Reviewing a minibinder for a bacterial MoaD/ThiS family protein

A lone tryptophan, one residue from the end of the chain, is the most distinctive feature of this site on a bacterial MoaD/ThiS family protein. All structures and binding effects here come from computation, not experiment.

Target: MENFPKPIKIKIFYDKDLKEITQKNSEESIVSEGIYFIDLLYFIFSSYPEISKIFPPGKLGLLLNGERPNEFDILEDGDEVSLIGVKEVEETRWN

Starting minibinder, the first lead: SERELRRRALAALRRARREARDPRDRRDIEAAIRRVEEPGPLSPNVRLFARTVVEMGLTKEEVLDLYRAMSRGGPDAFHDGVLQIRVARRLRAQ

Backbone model:
């Protein structure tokens, strides 16, 4: 007997700069309920290895339902994830 | 312990400094070293930076990317960068 977590649908949005890699503005991903936000990122970066090459740490913005994600946020059916290319670093220093 | 974290982070940052050929890169790594060396408790962002350097075994390039995000990119860029590094490490473990 198998216990199967229910499938959920996540909508992933790619901004103008990410569309050059993914060739789409958005896509639906079917994942198991109970996965964490970081698990979805793992799937995305596995599917599109160029994202991390073109947008290194500090140059890629991440949103979950329009808000800043936490690593272990549990995804729910209908959640919206956005990837945003940040090509310029602000010159103002934070301290 | 924070003393141990500081010691290990400084060792890693000094290694990155030795690898840096570009004077601008070297200056940024030296600035990172100064932030970790400062007496007193590490600020939350500097502590997270130091932990990430040590725990994820950052390359020189990753040290620079993350420090620049922390110092010049604002808090969202820095924390998103930490998440991106953690994912990259999981991909390598495959």
């Amino acid at each position: 007997m198998e216990n199967f977590p229910k499938p959920i649908k996540i909508k992933i949005f790619y901004d103008k700069d990410l569309k050059e890699i993914t060739q789409k503005n958005s896509e639906e991903s079917i994942v198991s309920e109970g996965i964490y936000f970081i698990d979805l990122l793992y799937f995305i970066f596995s599917s599109y290895p160029e994202i991390s090459k073109i947008f290194p740490p500090g140059k890629l913005g991440l949103l979950l339902n329009g808000e800043r994600p936490n690593e272990f946020d549990i995804l729910e059916d209908g959640d919206e994830v956005s990837l945003i290319g940040v090509k310029e670093v602000e010159e103002t220093r934070w301290n | 312990s924070e003393r141990e974290l500081r010691r290990r982070a400084l060792a890693a940052l000094r290694r990155a400094r030795r690898e840096a050929r570009d004077p601008r890169d070297r200056r940024d790594i030296e600035a990172a070293i100064r932030r970790v060396e400062e007496p007193g408790p590490l600020s939350p962002n500097v502590r997270l930076f130091a932990r990430t350097v040590v725990e994820m075994g950052l390359t020189k390039e990753e040290v620079l990317d993350l420090y620049r995000a922390m110092s010049r990119g604002g808090p969202d860029a820095f924390h998103d960068g930490v998440l991106q590094i953690r994912v990259a490490r999981r991909l390598r473990a495959q």

Initially, the binder's fifth helix supplies most of the contacts. Its Val87 and Leu91 lie against the target's Tyr42 and Phe45, while its Asp76, Arg86 and Arg90 form salt bridges with the target's Arg68, Glu71 and Asp39, respectively.

For binding to the target, alanine in place of Pro39 is predicted to be neutral. Neither residue makes a lasting target contact from this binder loop, and the change is not kept.

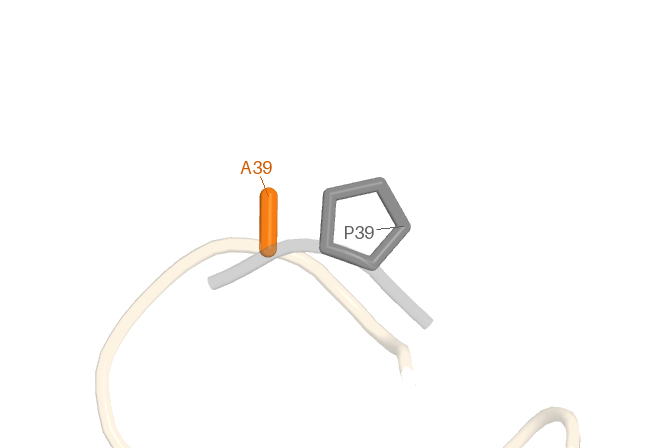
Alanine in place of Pro39, with the old side chain gray and the new one orange; target residues, blue in these close-ups, are too distant to appear. Throughout, dashed lines are the polar contacts of just the one model drawn; the text counts only contacts that most of the models share.

Alanine in place of Leu83, with lysine in place of Arg90, leaves predicted affinity about as it is. Within helix 5, alanine retains the target's Glu71 but no longer reaches its Leu62, while lysine preserves the bridge to Asp39 and the contact with Tyr42. New contacts with the target's Trp94 and Asn95 may offset the loss. Neither change is adopted.

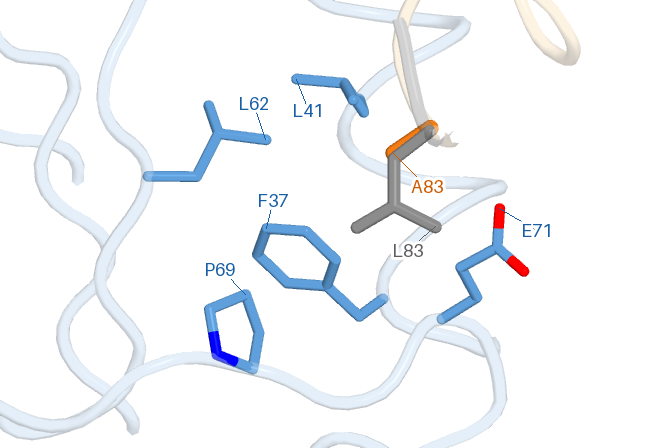
Alanine in place of Leu83, near the target's Leu62, Pro69 and Glu71.

The design with valine in place of Ile85 is predicted to bind far more strongly than the current lead. Both helix 5 side chains rest on the target's Pro57, but the binder's Arg35, Asn45 and Val46 now also meet the target's Trp94. One carbon fewer may let the binder settle against both places. This design becomes the current lead.

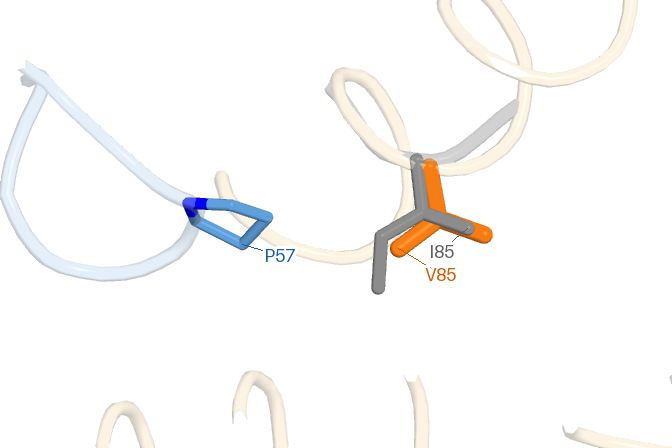
Valine in place of Ile85, beside the target's Pro57.

Per the model, tyrosine in place of Phe49 probably impairs recognition of the target. The helix 3 phenylalanine touches the target's Trp94; tyrosine does not, and the binder's Arg35, Asn45 and Val46 lose it too. The added hydroxyl seems ill suited to this nonpolar contact, and phenylalanine stays.

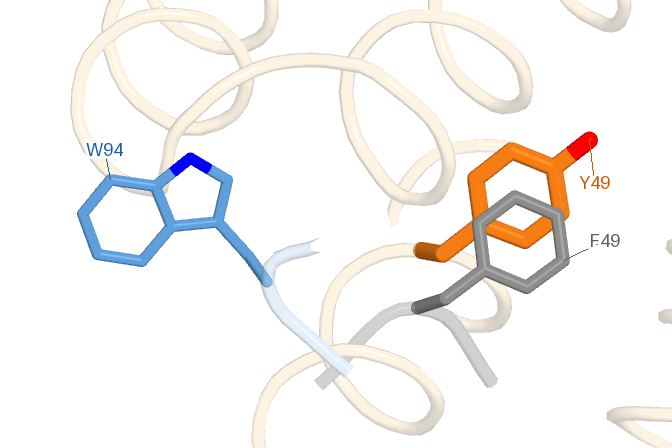
Tyrosine in place of Phe49, with the target's Trp94.

Aspartate in place of Leu66, with serine in place of Asp76, makes this binder stick far less tightly in the prediction. No reliable binding arrangement emerges. Leu66, in helix 4, only grazes the target's Pro57, so a charge there may chiefly disturb the binder's own fold, and serine cannot make Asp76's salt bridge to Arg68. Either could be responsible, and both are dropped.

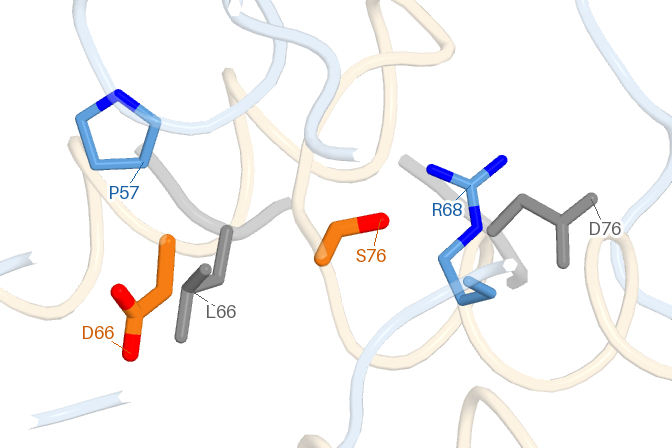
Aspartate in place of Leu66 and serine in place of Asp76, overlaid on the earlier pose near the target's Pro57 and Arg68.

With tryptophan in place of Asp65 and glutamate in place of Arg72, both in helix 4, computed affinity holds steady. Tryptophan meets the target's Pro57, as aspartate does. Glutamate turns a like-charge encounter with the target's Lys59 into a salt bridge, and adds contact with Val89 and a backbone hydrogen bond to Glu90. That apparent gain may mask a cost of the tryptophan. The current lead stands.

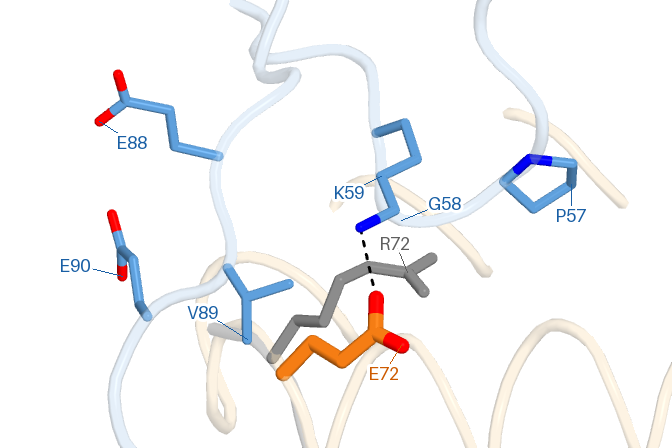
Glutamate in place of Arg72, near the target's Lys59, Val89 and Glu90.

Tyrosine in place of Asp65 is strongly detrimental to modelled binding. The ring still touches the target's Pro57, and the binder's Ala69 and Arg72 gain contacts there. However, the binder's Gln84 loses both Pro57 and its hydrogen bond to the backbone of Phe55. Dislodging that glutamine may be the cost, and the change is discarded.

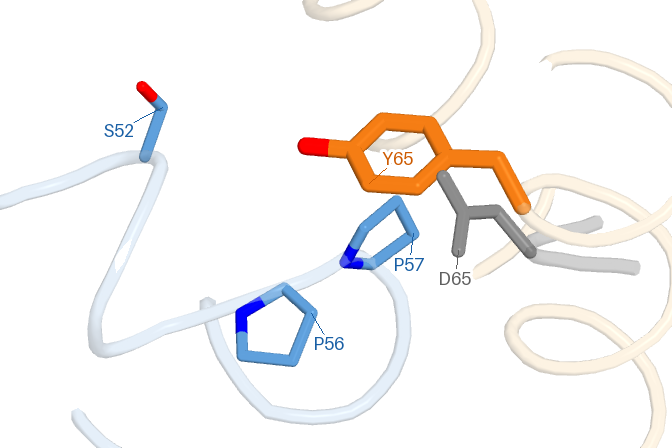
Tyrosine in place of Asp65, near the target's Ser52, Pro56 and Pro57.

Lysine in place of Gln84, with phenylalanine in place of Arg90, sharply weakens predicted affinity. The complex cannot be placed with confidence. In the current lead, Gln84 fits among the target's Phe45, Pro57 and Leu60 and bonds to the Phe55 backbone, a setting that may resist a charged lysine. Phenylalanine, meanwhile, cannot pair with the target's Asp39. The effects cannot be separated, and neither change is kept.

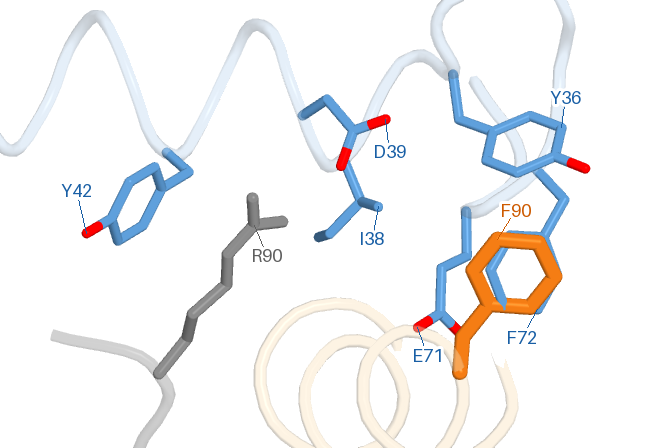
Phenylalanine in place of Arg90, overlaid on the earlier pose near the target's Asp39 and Tyr42.

The design with arginine in place of Asp65 and leucine in place of Met70 is expected to be a much weaker binder. Its position on the target is uncertain. These helix 4 changes reverse a charge beside the target's Pro57 and put a branched side chain where flexible methionine meets Trp94. Either might spoil the fit, and both are set aside.

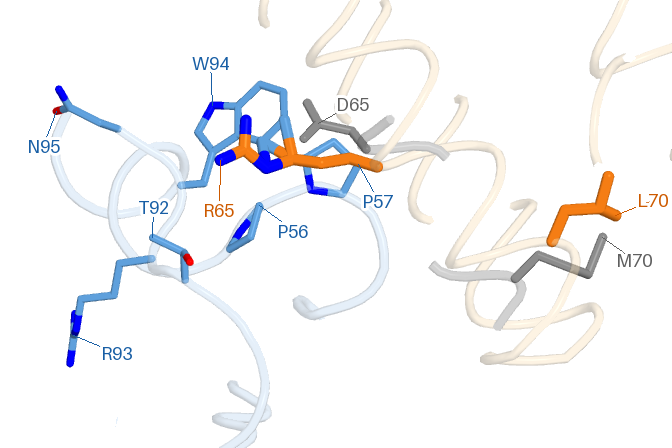
Arginine in place of Asp65 and leucine in place of Met70, near the target's Pro57 and Trp94.

Per the model, tryptophan in place of Arg35, with histidine in place of Gly81, probably impairs recognition severely. No dependable complex results. Arg35, in helix 2, lies against the target's Trp94, while Gly81, in helix 5, skims Pro57 and Gly58. Either new ring could crowd its neighbors, so the current lead remains.

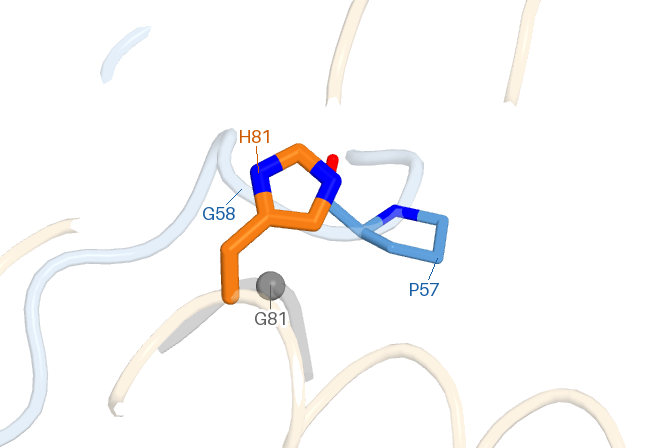
Histidine in place of Gly81, beside the target's Pro57 and Gly58.

Put simply, serine in place of Asp65, with asparagine in place of Arg90, makes the modelled binder stick much less tightly. The contacts with the target's Pro57 and Tyr42 survive, but short, neutral asparagine gives up the salt bridge to Asp39. That loss is a plausible cause, though serine may share the blame. Both are rejected.

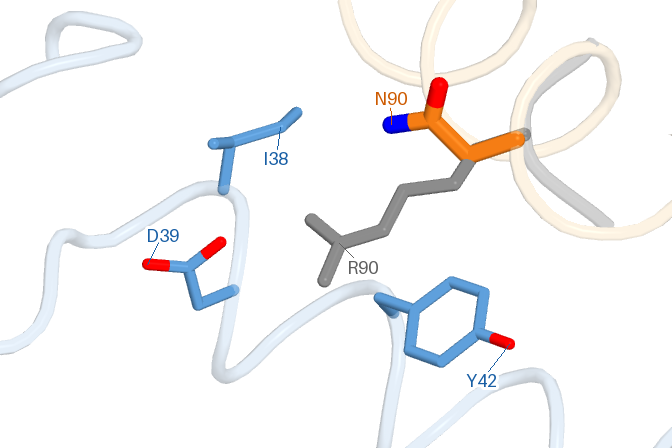
Asparagine in place of Arg90, near the target's Ile38, Asp39 and Tyr42.

With methionine in place of Phe49 and glutamate in place of Pro75, predicted affinity rises. Methionine maintains the nonpolar contact with the target's Trp94. In helix 5, where proline has no lasting partner, glutamate forms a salt bridge with the target's Arg68. The binder's Arg72 and Gln84 also gain hydrogen bonds to the Gly58 backbone, while its Ser71 loses one to Thr92. The new charge pair may help, but the credit belongs to the changes jointly, and both enter the current lead.

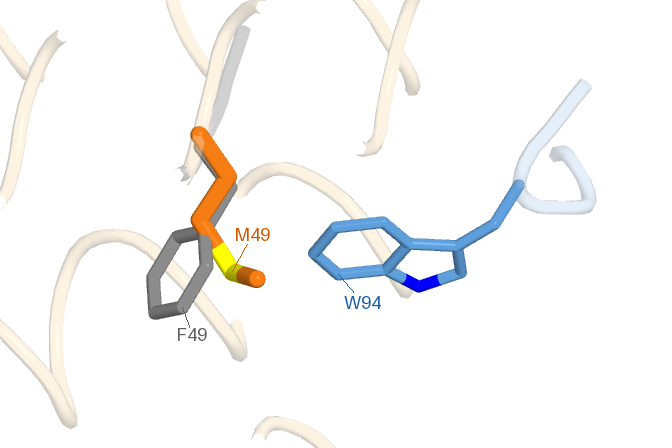
Methionine in place of Phe49, beside the target's Trp94.

Alanine in place of Asn45, with valine in place of Gly73, is roughly neutral for computed binding. Alanine, in helix 3, still touches the target's Trp94. Valine, in helix 4, reaches Val86 and Glu88, whereas glycine just brushes Val89 and Thr92. Lost hydrogen bonds, from the binder's Ser71 to Trp94 and its Arg72 to Gly58, may cancel any gain. Neither change is retained.

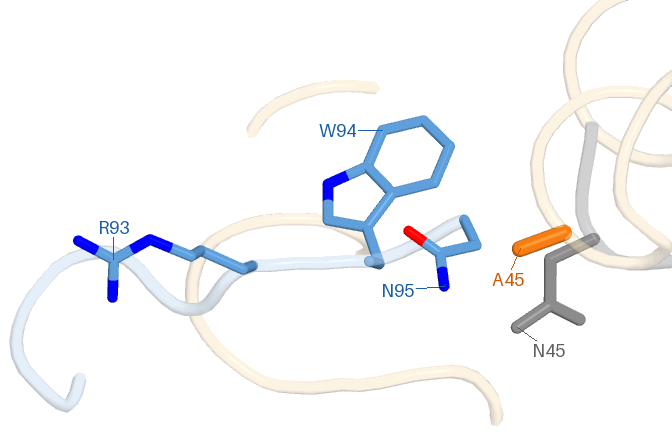
Alanine in place of Asn45, near the target's Arg93, Trp94 and Asn95.

Glutamate in place of Asp76 leaves predicted affinity essentially unchanged. The salt bridge to the target's Arg68 fades to a glancing contact, perhaps affordable because the binder's Glu75 now offers that arginine another partner. Aspartate stays.

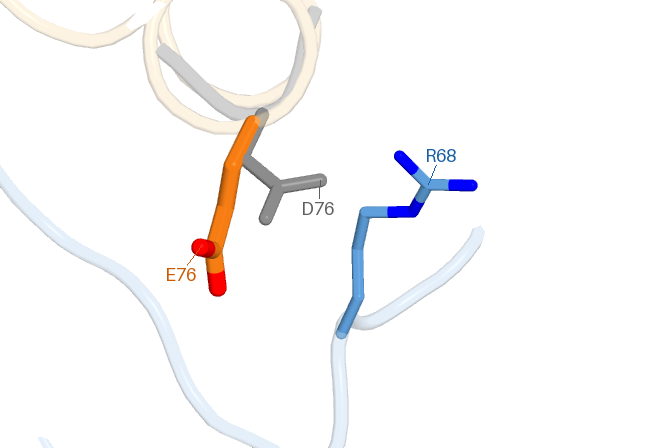
Glutamate in place of Asp76, with the target's Arg68.

The design with leucine in place of Arg86 and glutamate in place of Ala88 is predicted to bind more strongly than the current lead. Leucine gives up the salt bridge to the target's Glu71 but stays against it, and glutamate reaches Ser52 and Pro57, where alanine has no steady partner. The binder's Leu83 gains Pro69, while its Gln84 loses Leu60 and the Gly58 bond. Broader coverage by helix 5 may outweigh those losses. Both changes are carried forward.

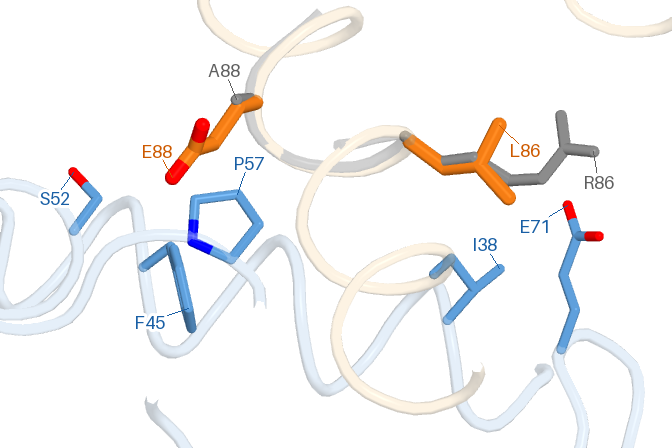
Leucine in place of Arg86 and glutamate in place of Ala88, near the target's Ser52, Pro57 and Glu71.

Per the model, tyrosine in place of Arg35, with tryptophan in place of Leu91, probably damages recognition badly. Tyrosine still meets the target's Trp94. Tryptophan keeps Tyr42 but trades Phe45 and Ser46 for Pro49, suggesting it is too large for leucine's place in helix 5. The tyrosine may also contribute, and neither is kept.

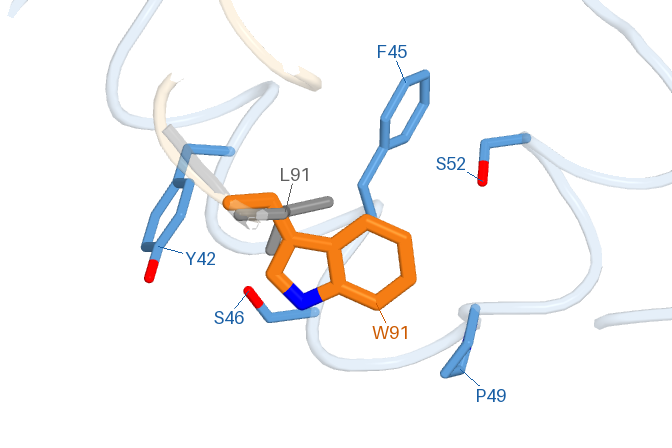
Tryptophan in place of Leu91, near the target's Tyr42, Phe45, Ser46 and Pro49.

The best design carries Met49, Glu75, Val85, Leu86 and Glu88. It is predicted to bind far better than the start, with a confidently modelled interface.

Final sequence: SERELRRRALAALRRARREARDPRDRRDIEAAIRRVEEPGPLSPNVRLMARTVVEMGLTKEEVLDLYRAMSRGGEDAFHDGVLQVLVERRLRAQ

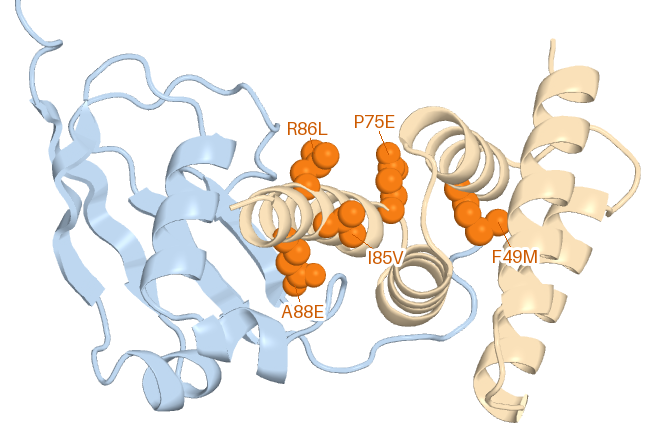
The final complex, with the target pale blue, the binder pale orange and the changed side chains as orange spheres.

The predictions favor a binder that holds the target's Tyr42 and Phe45 with aliphatic side chains, here Val87 and Leu91, and surrounds its Trp94 with Arg35, Val46, Met49, Tyr67 and Met70. Beside the target's Pro57, they favor compact Val85, with Gln84 bonded to the Phe55 backbone. The target's Asp39 appears to want arginine or lysine at binder position 90, and its Arg68 a nearby acid, here Glu75 and Asp76. The bridge to its Glu71 seems dispensable.

The clearest changes to avoid are tyrosine at binder positions 49 and 65. Rings at 35, 81 or 91, lysine at 84, aspartate at 66, leucine at 70, uncharged residues at 76 or 90, and arginine or serine at 65 also warrant caution, though their predicted losses all come from paired changes.